# Designing a minibinder for the PqqD chaperone

The target is the pyrroloquinoline quinone biosynthesis peptide chaperone PqqD from a Hydrogenedentes bacterium.

Target sequence: MQPAMVATRRALLPLRIPHARGSEQMSTTFQVSRPQLVSFSRYRWDKIREQHQIVYPEGVLVLNETGSHIVKLLDGRSLDDLIKELSEKFDGADVAPDVIEYLEYLFNHGLLRDADANS

Starting binder: SNNLSEAELEKEYMFAFKAMAKSYKGLSKEEKIEKLKELLEVLMEEPGPGPVEVDEKQYKKMVKEFEEFLDNQ

This is the structural model for those sequences.
């Protein structure tokens, strides 16, 4: 794994708050098998604002470029299939960390569910 | 006893209603109802996978139930 310092994809995600927590992070185990949006939320392209959005009861979440690619694929497919399709879109890049981080971001906003939660 | 065979669906409705009432706290009852209608119209146009489908029947039911929810606050 030699090129990790070059061409990182983390610039596609929201910037972290630089002084909130220092460098120490608590380990959390986020897992999801078949990510989907929660009930009463939907992806929408807003033609007027030219924005990718999630519309939900509390309002609208504007999606960045990474988020728009991910959310369009939340149709009940497995996480592995989601990562595979996104990796192909980005020329074989290892997108899994970025995808998982964005899914956790959606989960923390109350916007993510797992279609396999009752297996 | 009250037979709520659709209790899980009502739980989903109530969660959405509570979230909307809290987020739009400064709006009138009528304005909050309009926010729900706007959401439901988007959901009817953009069908997707999920435990709740919104068709015309569900639209009318949810609007009526949200009005009752707001009246009982």
């Amino acid at each position: 794994m030699q090129p990790a310092m070059v061409a990182t994809r983390r610039a596609l995600l929201p910037l972290r708050i630089p002084h909130a927590r220092g460098s120490e992070q608590m380990s959390t185990t986020f897992q999801v098998s078949r990510p989907q949006l929660v009930s009463f939320s939907r992806y929408r392209w807003d033609k007027i604002r030219e924005q990718h959005q999630i519309v939900y009861p509390e309002g609208v979440l504007v999606l960045n470029e990474t988020g728009s690619h991910i959310v369009k694929l939340l149709d009940g497919r497995s996480l592995d299939d989601l990562i595979k399709e996104l990796s192909e879109k980005f020329d074989g890049a290892d997108v899994a960390p970025d995808v998982i981080e964005y899914l956790e971001y959606l989960f923390n906003h109350g916007l993510l569910r797992d279609a396999d939660a009752n297996s | 006893s009250n037979n709520l065979s659709e209790a899980e669906l009502e739980k989903e409705y109530m969660f959405a209603f509570k979230a909307m009432a809290k987020s739009y706290k400064g709006l009138s009852k009528e304005e909050k109802i309009e926010k729900l209608k706007e959401l439901l119209e988007v959901l009817m146009e953009e069908p997707g996978p999920g435990p709740v489908e919104v068709d015309e029947k569900q639209y009318k039911k949810m609007v009526k139930e949200f009005e009752e929810f707001l009246d009982n606050q």

Every structure and outcome here is a computed prediction, and none comes from an experiment.

## Round 1: M20->F

In the starting design, our first reference, M20 in helix 1 rests against the target's P57. Can phenylalanine do the same job? The variant is predicted to bind far worse, and no reliable pose emerges. A rigid ring may fit poorly where a flexible chain could adapt.

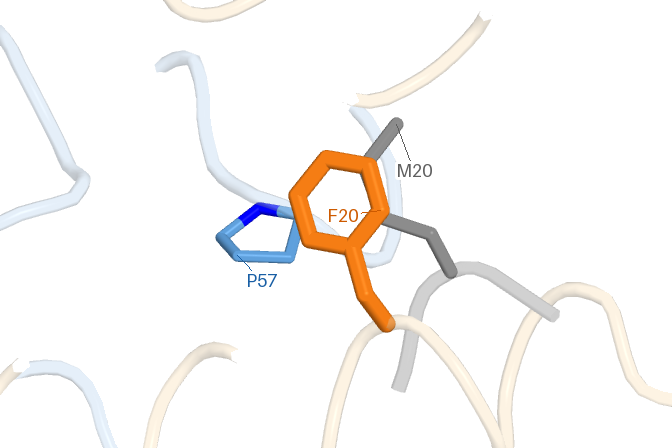
M20->F beside target P57, with the old side chain gray, the new one orange and target residues blue. In every panel, a dashed line is a polar contact in that particular model; the discussion ignores those that don't recur across predictions.

## Round 2: L39->F

The binder's L39, in helix 2, lies against target V55, Y56 and P57. What happens with an aromatic ring here? The modelled interaction gets weaker. Phenylalanine keeps those partners and reaches target F40, but the pose shifts and binder L43 leaves target S41. The extra bulk probably displaces the binder.

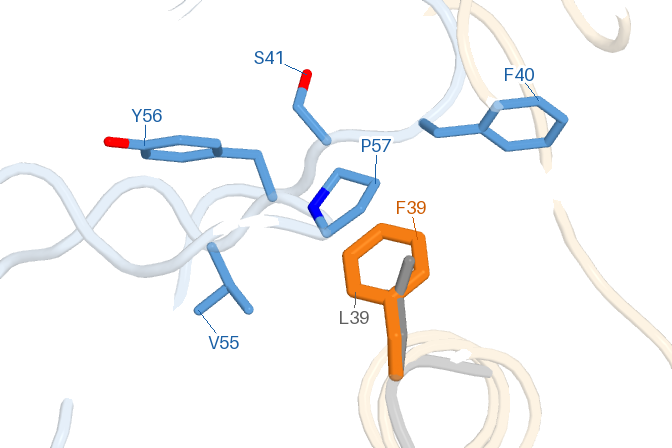
L39->F with target F40, S41, V55, Y56 and P57, the old binder overlaid on the new pose.

## Round 3: A16->E, S23->A, P51->E, M62->G

Binder A16 and M62 both touch target F40, S23 meets target E58, and P51 grazes target S39 and R113. How do these replacements fare together? They are strongly disfavored by the calculation, which finds no convincing pose. Putting a charge beside F40 and stripping a side chain from helix 3 are plausible causes, though neither is tested alone.

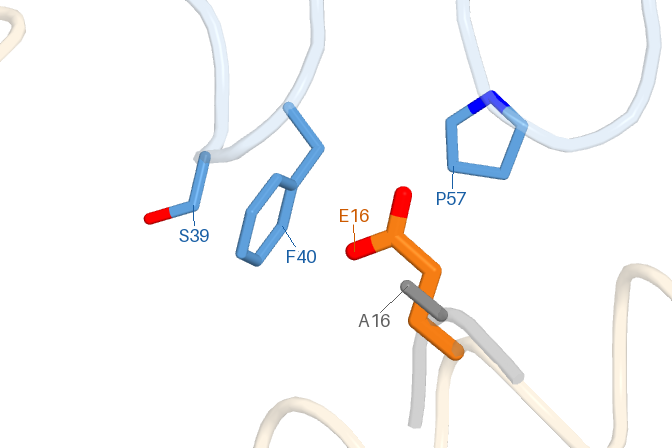
A16->E with target S39, F40 and P57, the variant overlaid on the earlier pose.

## Round 4: Y24->K

The binder's Y24 only brushes target P57, E58 and G59. What does lysine do so near a glutamate? It is predicted to be highly damaging, leaving the pose uncertain. Such faint contacts do not explain the loss; perhaps tyrosine supports the binder's own fold.

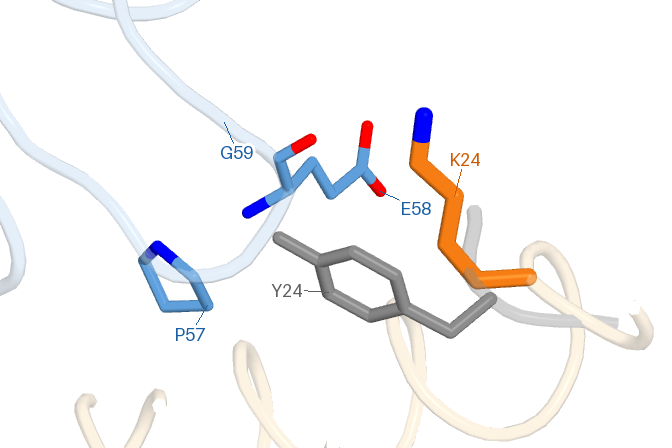
Y24->K near target P57, E58 and G59.

## Round 5: E46->D

E46, in a binder loop, makes a backbone hydrogen bond with target R42. Does it matter if the side chain shortens but keeps its charge? The variant scores far below the reference and has no dependable pose. Aspartate has different backbone preferences and may reshape the loop.

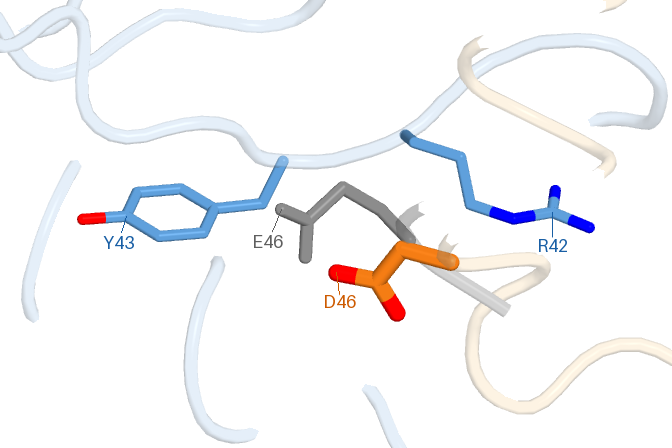
E46->D with target R42 and Y43, the variant overlaid on the earlier pose.

## Round 6: L43->I

L43, in the binder's helix 2, sits against target F40, S41 and R42. What comes of moving its branch point toward the backbone? The design is predicted to bind far better and becomes the reference.

I43 gives up S41, keeps F40 and R42, and adds a backbone hydrogen bond to R42. Binder A16, V42 and P49 also gain contact with target P57, R42 and K72, respectively. The new shape seems to let the binder settle closer to the strand carrying R42.

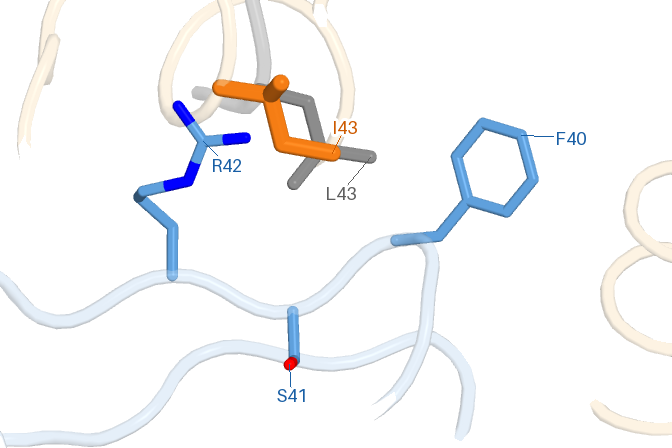
L43->I with target F40, S41 and R42.

## Round 7: M20->L, E46->K, P49->Q, P51->V

Binder M20 touches target P57, while in the loop E46 meets target R42 and R44, P49 meets K72, L74 and D75, and P51 meets V38 and S39. Where does this combination leave us? The modelled interaction gets much weaker.

L20 still touches P57, but K46 loses R44, Q49 moves to R42 and V51 to R113. I43's backbone hydrogen bond also disappears. Removing the prolines may loosen the loop, and lysine may be repelled by the arginines, but these effects cannot be separated.

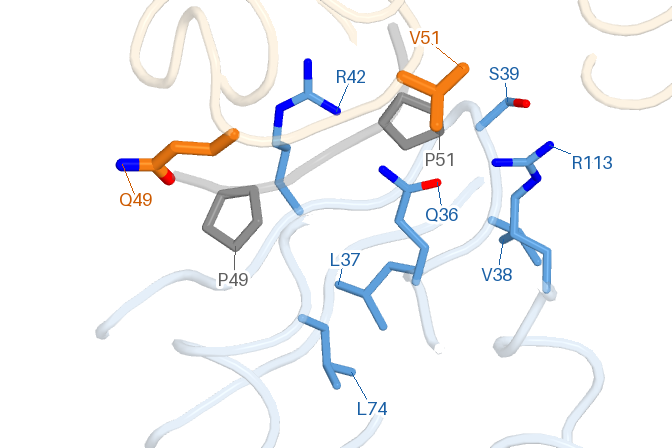
P49->Q and P51->V with target Q36, L37, V38, S39, R42, L74 and R113.

## Round 8: L4->V, A19->Q, Y24->F, G50->H

Binder A19 contacts target E58. The others make only glancing contact with the target: L4 with S39, Y24 with P57 through G59, and G50 with Q36 and R42. How much do such positions matter? The variant scores far below the reference, without a trustworthy pose. The contacts single out no cause, though the loop may need glycine's flexibility.

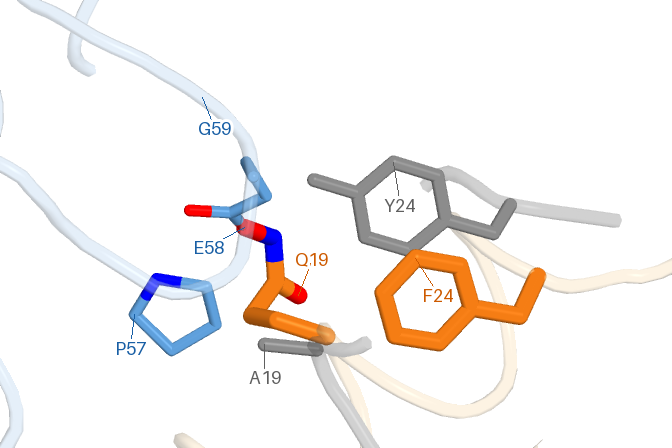
Y24->F and A19->Q near target P57, E58 and G59.

## Round 9: E12->L, A19->K, S23->T, E46->M

Binder E12 hydrogen-bonds to target S39 and touches F40, A19 and S23 flank target E58, and E46 lies against target R42 and R44. What follows from trading two acids for nonpolar residues and adding lysine and threonine? The set is predicted to be very damaging.

K19 forms a salt bridge with E58, and T23 stays against it. However, L12 loses the hydrogen bond and F40, M46 loses R44, and I43 again loses its backbone hydrogen bond. Those losses apparently outweigh the new charge pair.

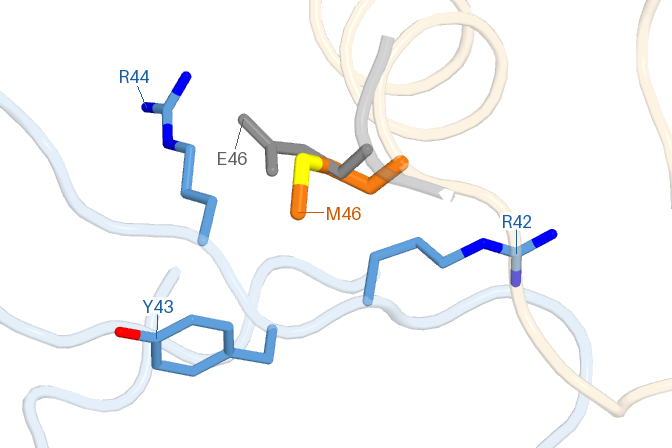
E46->M with target R42, Y43 and R44.

## Round 10: Y13->K

Y13, in the binder's helix 1, leans on target F40. How does lysine compare? It is favored by the calculation, and this design becomes the reference.

K13 still touches F40, presumably through its hydrocarbon stem. Binder L9 now reaches F40 too, and binder N2 hydrogen-bonds to target Q36 and the backbone of D75. A slimmer side chain may let the helix approach more closely.

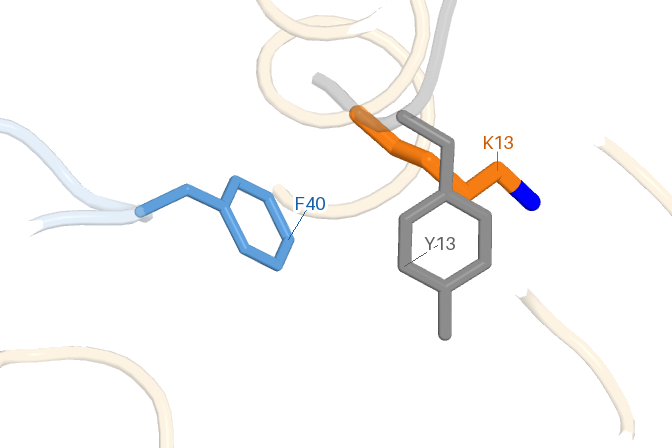
Y13->K beside target F40.

## Round 11: L4->P, L9->F, L39->P, V42->H

Binder L4 skims target S39 and R113, and L9 touches F40. In helix 2, L39 covers target F40 and V55 through P57, while V42 meets R42, R44 and V55. What does this set do? It is predicted to bind much worse, and no clear pose is found. Proline at 39 is a natural suspect because it disrupts helices, but it is not tested alone.

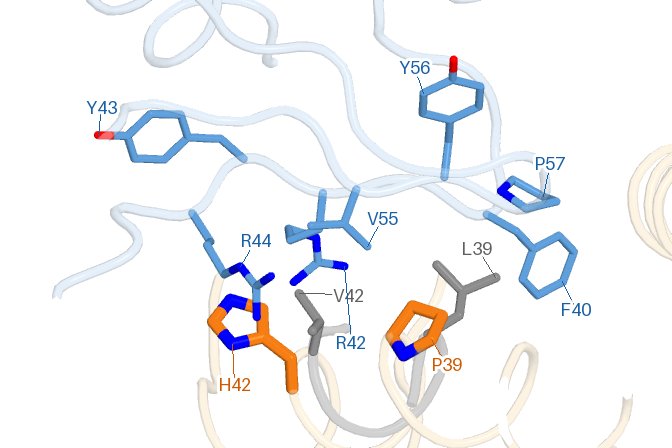
V42->H and L39->P with target F40, R42, Y43, R44, V55, Y56 and P57, the variant overlaid on the earlier pose.

## Round 12: E8->Q

E8, in the binder's helix 1, touches the target's terminal S119. Does its charge count? Glutamine is predicted to be tolerated, scoring about level with the reference, which stays. Q8 has no lasting target contact, and the binder's N2 bond to D75 and E12 contact with F40 lapse. These contacts appear to contribute little.

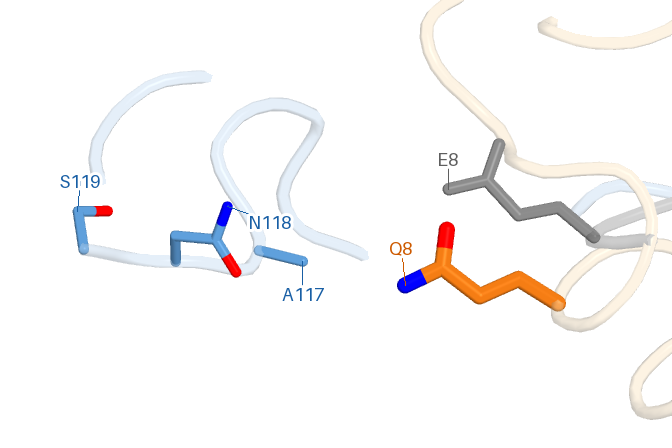
E8->Q near target A117, N118 and S119.

## Round 13: L39->Y

Binder L39 still rests on target F40, V55, Y56 and P57. What about a ring with a hydroxyl? The calculation strongly disfavors it. Y39 keeps those partners and hydrogen-bonds to the F40 backbone, but binder N2 loses its hydrogen bonds and binder V42 leaves target R42. As with phenylalanine, the ring seems too bulky to leave the surrounding interface undisturbed.

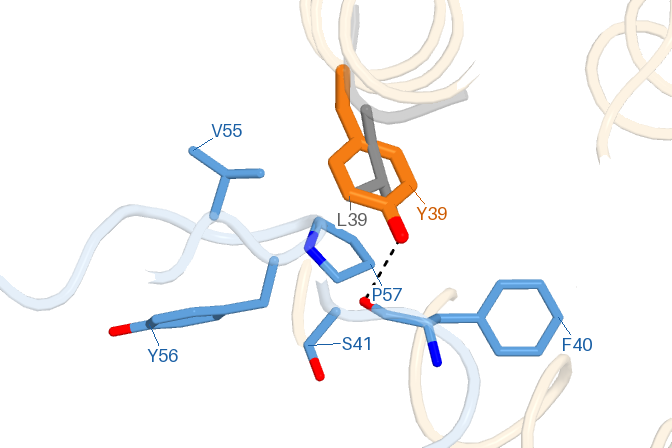
L39->Y with target F40, S41, V55, Y56 and P57.

## Round 14: E6->K, L9->F, A16->M, M20->L

All of these lie in the binder's helix 1. E6 has no regular target partner, L9 touches target F40, A16 touches F40 and P57, and M20 touches P57. How does the reworked helix fare? The modelled interaction gets stronger, and all four replacements enter the reference.

Each position keeps its partners, with K6 still free. Elsewhere, binder L40 reaches target F40, G48 makes a backbone hydrogen bond with target R42, and P51 meets target L37, although N2's hydrogen bonds go. Fuller nonpolar packing around F40 and P57 is a likely reason, but no single replacement can take the credit. F9 and L20 both appeared in disfavored sets earlier, so a group's result need not apply to each member.

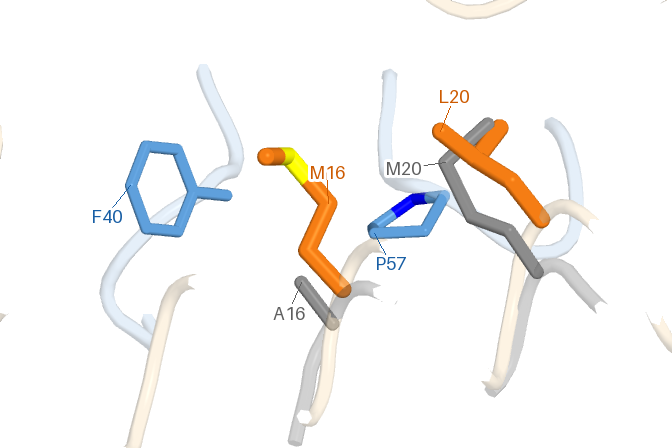
A16->M and M20->L with target F40 and P57.

## Round 15: S23->A

Binder S23 sits against target E58. Does its hydroxyl matter? Predicted binding is essentially unchanged, and the reference keeps serine. Alanine makes the same contact, suggesting that a small side chain is enough and that round 3's trouble probably lay elsewhere.

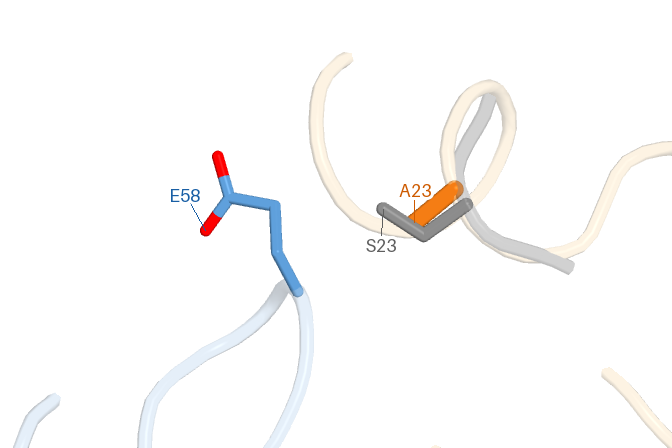
S23->A beside target E58.

## Round 16: M16->W

Binder M16 spans target F40 and P57. What happens with a still larger side chain? Tryptophan scores below the reference and is not kept. It holds both partners, adds target V38 and E58, and hydrogen-bonds to S39, yet binder E12 and L40 lose F40. The ring may win its contacts by crowding out its neighbors.

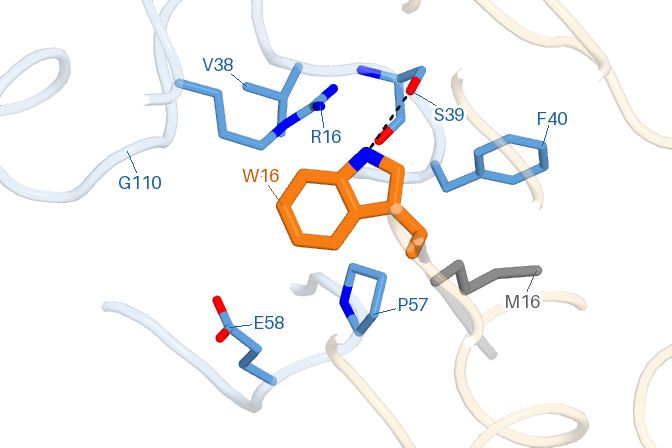
M16->W with target R16, V38, S39, F40, P57, E58 and G110.

## The final design and what the target asks for

The best design comes from round 14 and carries E6->K, L9->F, Y13->K, A16->M, M20->L and L43->I. It is predicted to bind far better than the start, with a confidently modelled interface.

Final binder: SNNLSKAEFEKEKMFMFKALAKSYKGLSKEEKIEKLKELLEVIMEEPGPGPVEVDEKQYKKMVKEFEEFLDNQ

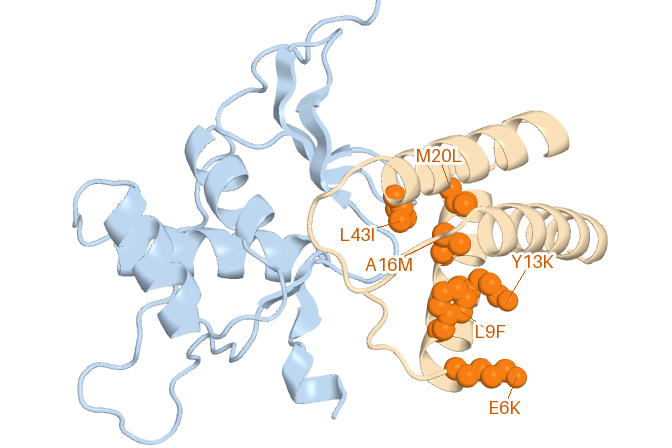
The final complex, with the target pale blue, the binder pale orange and side chains that differ from the start as orange spheres.

The predictions favor surrounding target F40 with hydrocarbon, supplied by binder F9, M16, L40, I43, V52, M62 and the stem of K13. Along the target's V55 to P57 stretch, they favor aliphatic side chains: M16, L20, L39 and V42. Small residues at binder positions 19 and 23 suffice beside target E58.

Target R42 is the polar anchor, making backbone hydrogen bonds with binder I43, E46, G48 and V52 and a salt bridge with E53. The calculation prefers isoleucine to leucine at 43, and every variant lacking E46 or Y24 scores far lower. Keeping the loop's P49, G50 and P51 is prudent, though they were changed only in groups.

The predictions argue against aromatic rings at binder positions 16, 20 and 39, and against chasing a new hydrogen bond or salt bridge at the expense of the fit around target F40 and R42.